Client: This site on a cupin domain-containing protein from Phenylobacterium sp. mixes long, positively charged side chains with small polar and nonpolar ones, across strands and loops. How does a binder cover the greasy parts while accommodating the charges?

The target is: MRKTLSLIAVTWAAMSAGAMAQPAPPVEPDITFISAEQTAALIAKAKAERKDTAMAPVQTMVRAPGLRALVEYRVGPTPASIHEHEAELFYVLEGSGAMIVGGALTDAKRANASNFTGTGVSGGVTYPLSKGDFLLVPAGTPHYYAQVGTQGLTVMSLHIPVAP

The starting minibinder, 88 residues long, is: MNERLEEELKLFRELLKEHREDLREFLRKGSDGGPKERFIIFLAFMHAENAEDLLERMEEAGYSEEEMEELREAVEEFAEEFEEFLKR

This is the structural model for those sequences.
Amino acid sequence: MRKTLSLIAVTWAAMSAGAMAQPAPPVEPDITFISAEQTAALIAKAKAERKDTAMAPVQTMVRAPGLRALVEYRVGPTPASIHEHEAELFYVLEGSGAMIVGGALTDAKRANASNFTGTGVSGGVTYPLSKGDFLLVPAGTPHYYAQVGTQGLTVMSLHIPVAP
Amino acid sequence: MNERLEEELKLFRELLKEHREDLREFLRKGSDGGPKERFIIFLAFMHAENAEDLLERMEEAGYSEEEMEELREAVEEFAEEFEEFLKR
């Protein structure tokens, strides 16, 4: 609980202080390749930077315009999500857990132009997750990390834009 | 300038206002550490990330510093109220 305060305050403070005073930021460069050693370092960084259970710490692995893959390290359930215009491919790098895919969001609220969130999911299919598993969540499909193993869950998530 | 970006900015301001109302209602009821409190905290993180994305896109689209400052001020007001919530 109290660790959540620190992460949120840092995020909001960085927005308010840094963005207000700066000239136009440069376009972020592409990241075409990372090595296995760099991937291990990103995982270690995500674990070291854990501040709370409300948000999963993320690290960018590869990036191009409109296309990104992230490392996510999770230690407990987080709110359920729908990404209206992206599919998401998960690959389990370490640990274990379970994800519910499908069904309907509980207490659904729109978070932004492209996303809904909720407190959980009713219905759907539960998929256990362990190292080496792949899981595809189509665009517009609810998904929810229903369980996270005691040693955590580390995944690669590839955000795949869906063309209209 | 950008019709889609204008619509997203309008939506963001409405969602930020709605979330402030939700936060105020939750403050009256008290903190319980339960799923709804965690959900409100998650939404606050989502708004911070959304604002960062919108500011970057406004700058790329050539919005004035005054227009960008208006958005930053709205976000800052939310952050101050949210920090007060978290101190409880």

Consultant: All structures and outcomes here are computed rather than measured, with each effect judged by comparing predicted interfaces. Initially, the binder's first helix lies along target Lys109 to Ala113, its second reaches target Met55, Pro79 and Thr117 to Thr119, and its third meets the target's N-terminal stretch. Each design builds on the best so far, the parent.

Client: What comes of changing binder Asn50 to His and Phe82 to Tyr?

Consultant: The pair is predicted to weaken binding, so the start remains the parent. Asn50 hydrogen-bonds to target Asn112 and the Ala111 backbone, while Phe82 rests against target Ile8. The variant cannot be placed reliably, and neither swap can be blamed alone.

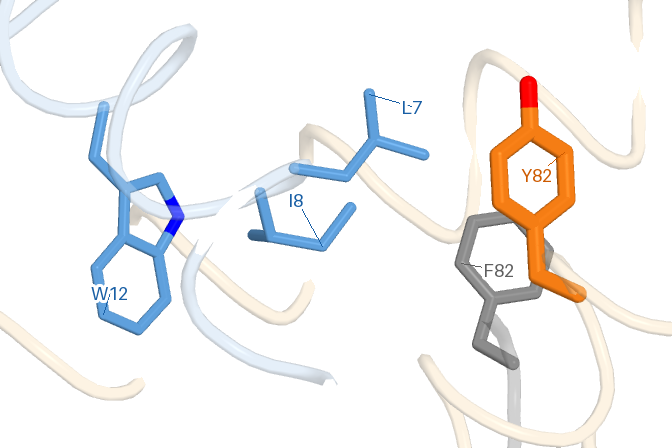
Binder Phe82 to Tyr, with the old side chain gray, the new one orange, and target Leu7, Ile8 and Trp12 blue. Only one of the repeated predictions is pictured each time, with dashes for its possible hydrogen bonds; only those that persist from model to model count as bonds in the text.

Client: And Glu37 to Asp with Phe45 to Tyr?

Consultant: Together they are predicted to strengthen binding, and both carry forward. Position 37 makes no lasting contact either way. Tyr45 keeps the ring's contacts with target Leu7, Ile8 and Met55, while binder Phe39 loses target Pro79. These contacts don't explain the gain.

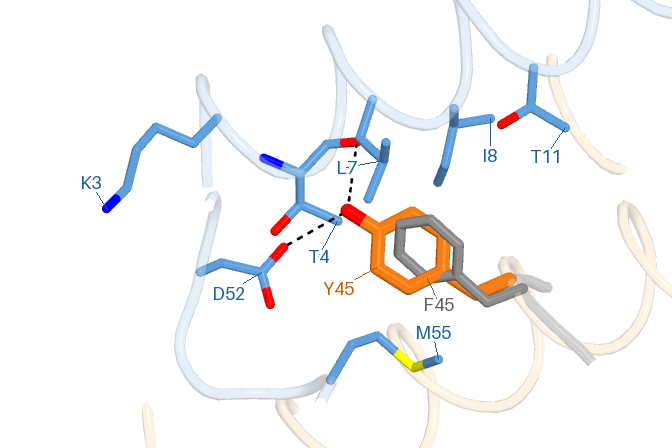
Binder Phe45 to Tyr, near target Leu7, Ile8, Asp52 and Met55.

Client: What about Phe39 to Val, in the second helix?

Consultant: Predicted binding strengthens greatly, making this the parent. Valine keeps target Gly118 and Thr119, gives up Lys109 and Thr117, and picks up Pro79. The binder shifts, shedding some contacts but bringing its Lys36, Arg38 and Leu43 against target Thr119, Pro77 and Lys109, respectively. A compact side chain probably lets this helix settle better.

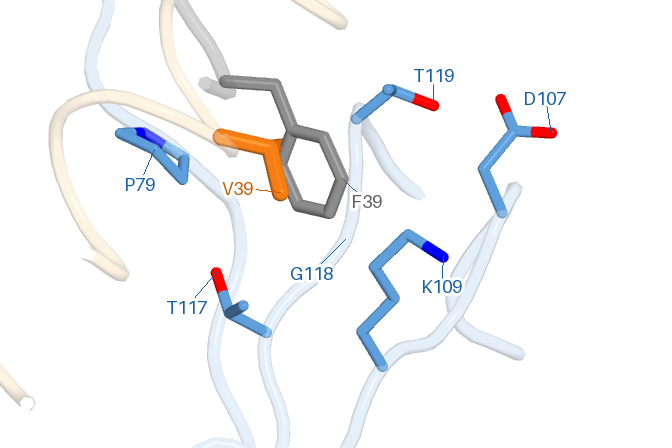
Binder Phe39 to Val, beside target Pro79, Lys109 and Thr117 to Thr119.

Client: How does Ala48 to Gly fare?

Consultant: It is predicted to weaken binding sharply, so alanine stays. Ala48 has no consistent target contact, and the variant has no dependable placement. Glycine's flexibility may destabilize the second helix.

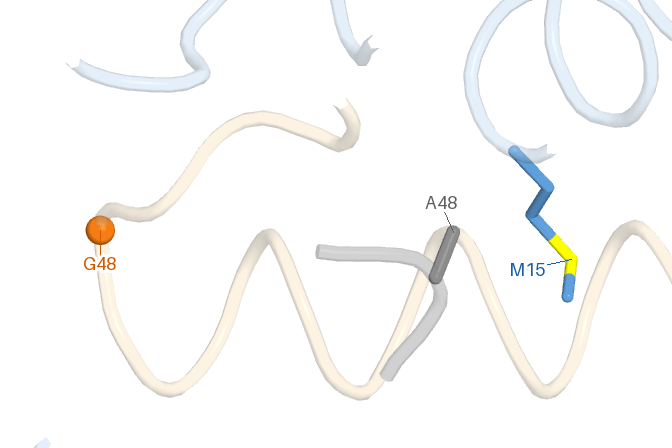
Binder Ala48 to Gly, overlaid on the parent's pose near target Met15.

Client: Suppose we combine His19 to Phe and Val75 to Ala?

Consultant: Expected binding is about the same, and the parent stands. Position 19 loses its hydrogen bond to the target's Arg110 backbone, and position 75 grazes target Ile8 instead of Trp12. In the shifted pose, new contacts with target Leu5 and Met15 may offset the losses, which include binder Asn50's bond to target Asn112.

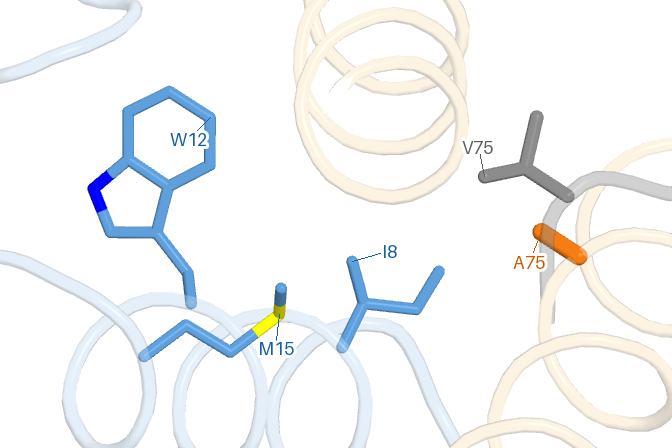
Binder Val75 to Ala, with target Ile8, Trp12 and Met15.

Client: What does Ala48 to Ile do?

Consultant: It leaves predicted binding essentially unchanged and isn't kept. Isoleucine reaches target Ile8, but the binder moves, losing hydrogen bonds from its His19 and Asn50. There seems to be room for bulk here, without net benefit.

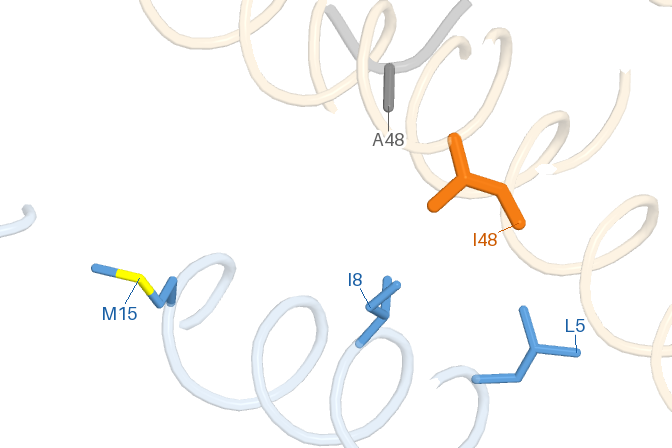
Binder Ala48 to Ile, with target Leu5, Ile8 and Met15.

Client: And Leu15 to Asn plus Val39 to Leu?

Consultant: That design is predicted to weaken binding greatly and is dropped. Asn15 hydrogen-bonds to the target's Arg110 backbone but loses leucine's contact with target Asn112, and binder His19 loses its own bond to that backbone. Leu39 trades target Pro79 for Thr117. Either swap could be disturbing the fit.

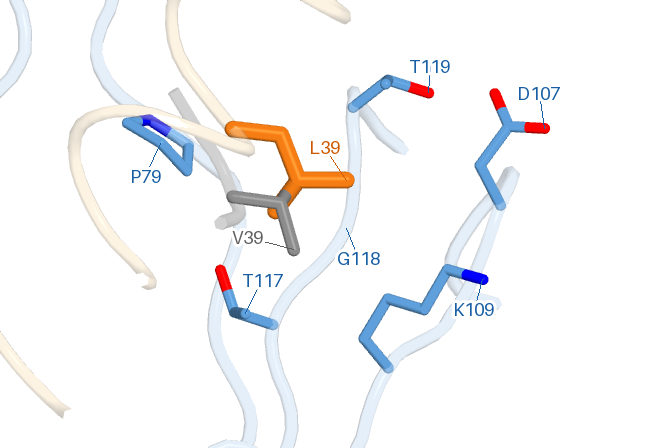
Binder Val39 to Leu, facing target Pro79 and Thr117 to Thr119.

Client: How about Val39 to Ile with Tyr45 to Gln?

Consultant: Modelled binding weakens, so neither stays. Ile39 retains valine's partners and adds target Thr117, while Gln45 keeps target Met55 and adds Thr4. The pose moves, and binder Lys36 leaves target Thr119. Extra bulk at 39 or the missing ring at 45 might be responsible.

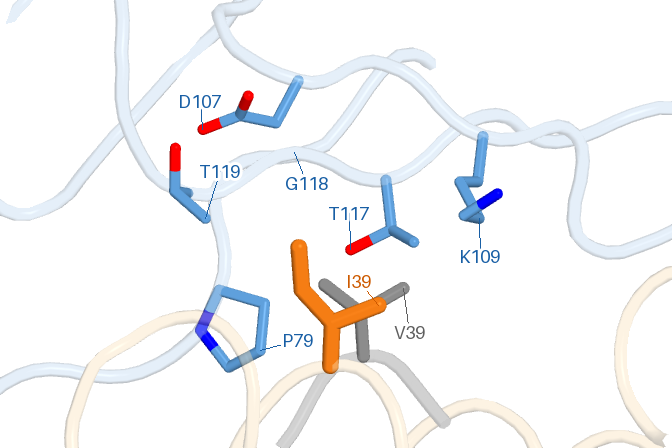
Binder Val39 to Ile, beside target Pro79 and Thr117 to Thr119.

Client: What happens with Leu15 to Tyr, in the first helix?

Consultant: This swap is predicted to weaken binding substantially, and leucine remains. Tyrosine still meets target Arg110 and Asn112, but the binder shifts and its Leu11 loses target Arg110 and Ala113. The larger ring may lever its neighbour away.

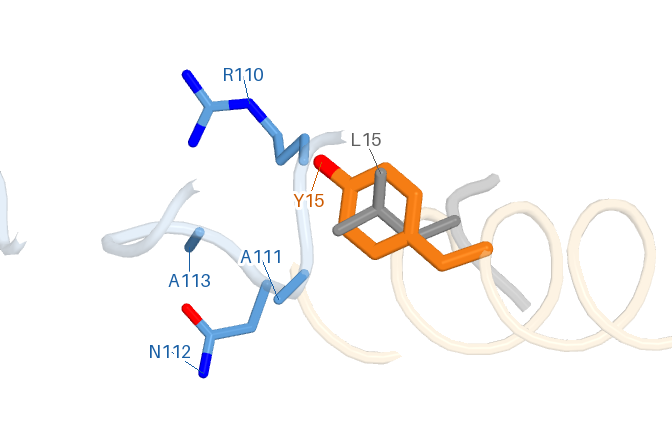
Binder Leu15 to Tyr, along target Arg110 to Ala113.

Client: And Glu8 to Trp?

Consultant: Much weaker binding is predicted, so the parent is retained. Glu8 only brushes target Ala113, and with tryptophan no convincing bound arrangement emerges. A large aromatic may fit poorly here, though that light contact hardly explains so large an effect.

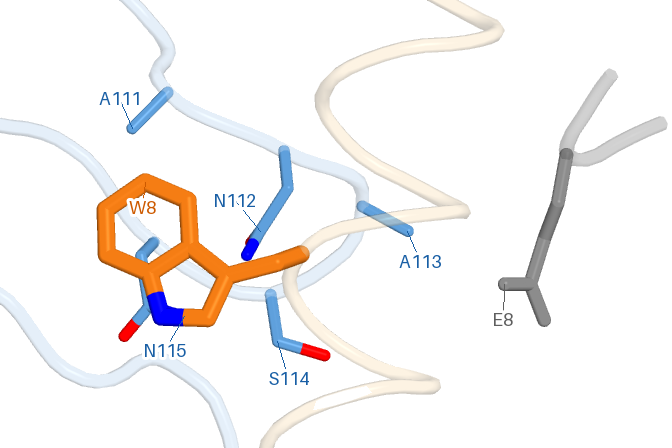
Binder Glu8 to Trp, overlaid on the parent's pose beside target Ala111 to Asn115.

Client: What of Val75 to Phe, in the third helix?

Consultant: It is predicted to strengthen binding and joins the parent. Valine skims target Trp12, whereas phenylalanine has no persistent target partner in the shifted pose. Direct contacts don't account for the gain; the ring might alter packing within the binder.

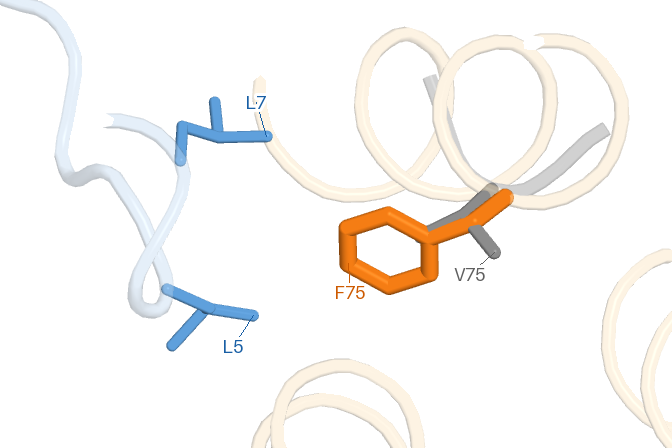
Binder Val75 to Phe near target Leu5 and Leu7, with the old binder overlaid on the new pose.

Client: Does Asn50 to Asp change anything?

Consultant: Predicted binding holds roughly level, and asparagine stays. Aspartate still touches and hydrogen-bonds to target Asn112 but loses the bond to the Ala111 backbone, plausibly because its side chain lacks a donor. Binder Met46 also leaves that alanine, so both contacts look dispensable.

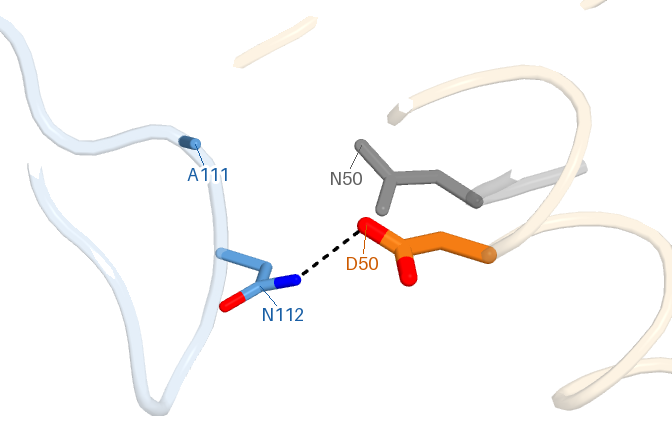
Binder Asn50 to Asp, with target Ala111 and Asn112.

Client: What about Arg38 to Lys alongside Glu65 to Asp?

Consultant: They are predicted to weaken binding severely and are discarded. Arg38 lies against target Thr53, Ala54, Pro77 and Pro79, and lysine holds none of them. As the pose shifts, binder Ile41 loses target Ala54, and binder Phe42 and Tyr45 lose target Met55. Position 65 has no regular contact either way, so losing arginine's broad, flat group is the likelier cause, though it isn't isolated.

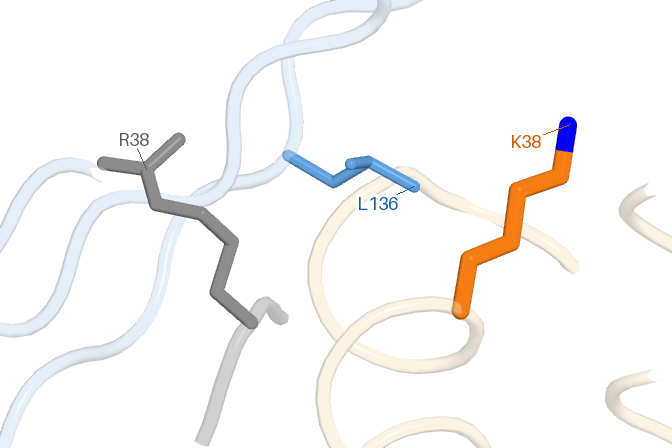
Binder Arg38 to Lys near target Leu136, with the old binder overlaid on the new pose.

Client: And Leu11 to Gln?

Consultant: Little changes in computed binding, so leucine is kept. Its packing against target Arg110 and Ala113 gives way to a hydrogen bond with the Ala113 backbone, while binder Glu49 gains target Met15. The trade appears even.

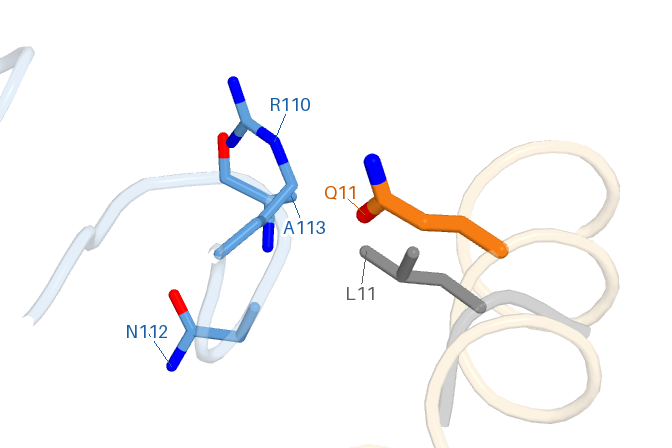
Binder Leu11 to Gln, with target Arg110, Asn112 and Ala113.

Client: How do Val39 to Tyr and Ala48 to Ser fare?

Consultant: Binding is predicted to weaken greatly, and neither is adopted. Tyr39 hydrogen-bonds to the target's Asp107 backbone and reaches Lys109 and Thr117, but loses Pro79. Binder Arg38 also loses that proline, and binder Leu43 loses target Lys109. Ser48 gains only glancing contacts. The ring may crowd its neighbours, or serine may loosen the helix.

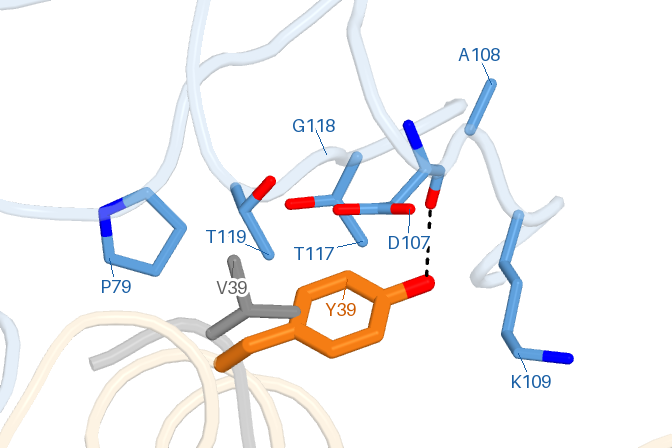
Binder Val39 to Tyr, among target Pro79, Asp107, Lys109 and Thr119.

Client: What follows from Ala79 to Gly?

Consultant: The swap is predicted to weaken binding, so alanine remains. Ala79 has no sustained target contact, and glycine scarcely reaches target Trp12. A less stable third helix is a plausible cause.

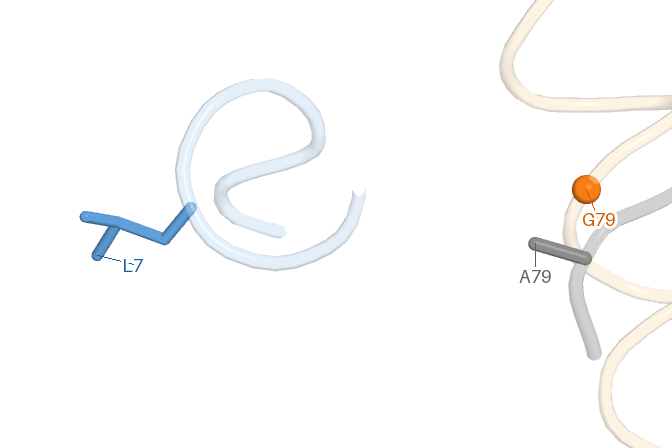
Binder Ala79 to Gly, near target Leu7.

Client: And Glu8 to Tyr with Leu43 to Ala?

Consultant: Predicted binding weakens steeply, leaving the parent in place. There, Glu8 meets target Ala113, and Leu43 spans target Lys109, Ala111 and Thr117. The variant's placement is uncertain, so added bulk at 8 and lost packing at 43 both remain suspects.

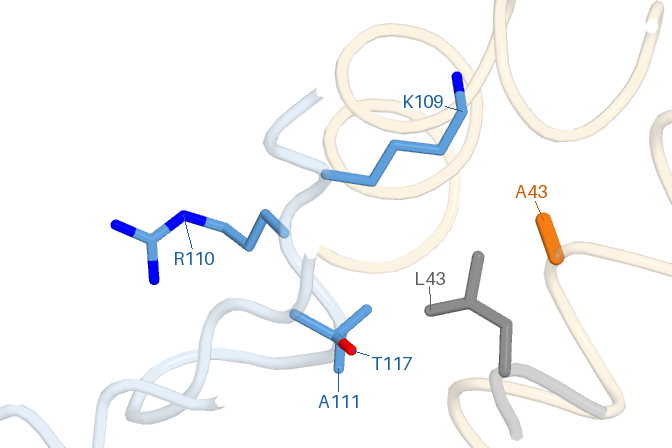
Binder Leu43 to Ala, overlaid on the parent's pose by target Lys109, Ala111 and Thr117.

Client: What does Glu83 to Gln give?

Consultant: About the same predicted binding, so it isn't carried forward. Glutamine touches target Leu5 where glutamate has no stable partner, but that apparently adds little.

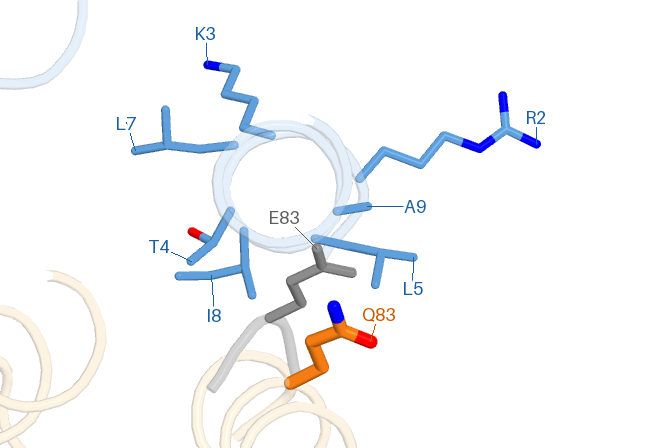
Binder Glu83 to Gln, near target Thr4, Leu5 and Ile8.

Client: Which design is best overall?

Consultant: The one carrying Glu37 to Asp, Phe39 to Val, Phe45 to Tyr and Val75 to Phe. It is predicted to bind far more strongly than the start, with a confidently modelled interface.

Its sequence is: MNERLEEELKLFRELLKEHREDLREFLRKGSDGGPKDRVIIFLAYMHAENAEDLLERMEEAGYSEEEMEELREAFEEFAEEFEEFLKR

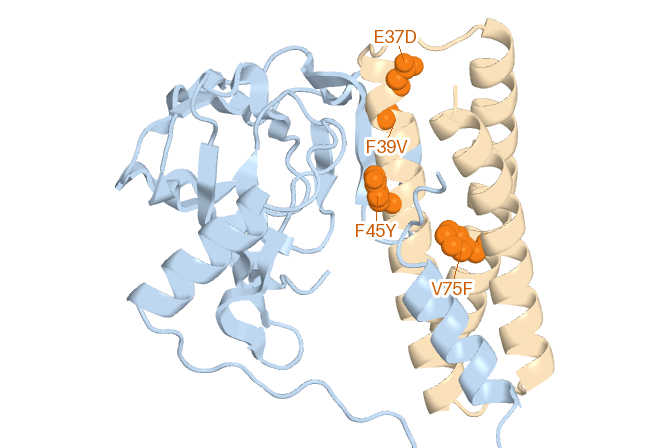
The final complex, with the target pale blue, the binder pale orange and side chains that differ from the start as orange spheres.

Client: So what does this target want from a binder?

Consultant: The predictions favor a closely seated second helix, with compact valine at 39 against target Pro79, Gly118 and Thr119. Around it, binder Arg38 covers the target's loops, while hydrophobic Phe42 and Leu43 share target Thr117. Binder Tyr45 meets target Leu5 and Met55 and hydrogen-bonds to Asp52.

On the first helix, they favor leucine at 15 against target Arg110, and binder Asp22 pairs with target Lys109. Position 11 accepts leucine or glutamine, and 50 accepts asparagine or aspartate for bonding to target Asn112. Phenylalanine at 75 seems to help indirectly.

They disfavor glycine at helical positions 48 and 79, and large aromatics at 8, 15 and 39. Paired swaps also suggest caution about replacing Arg38 or shrinking Leu43. Here, an extra contact seems worth less than keeping the neighbouring side chains seated.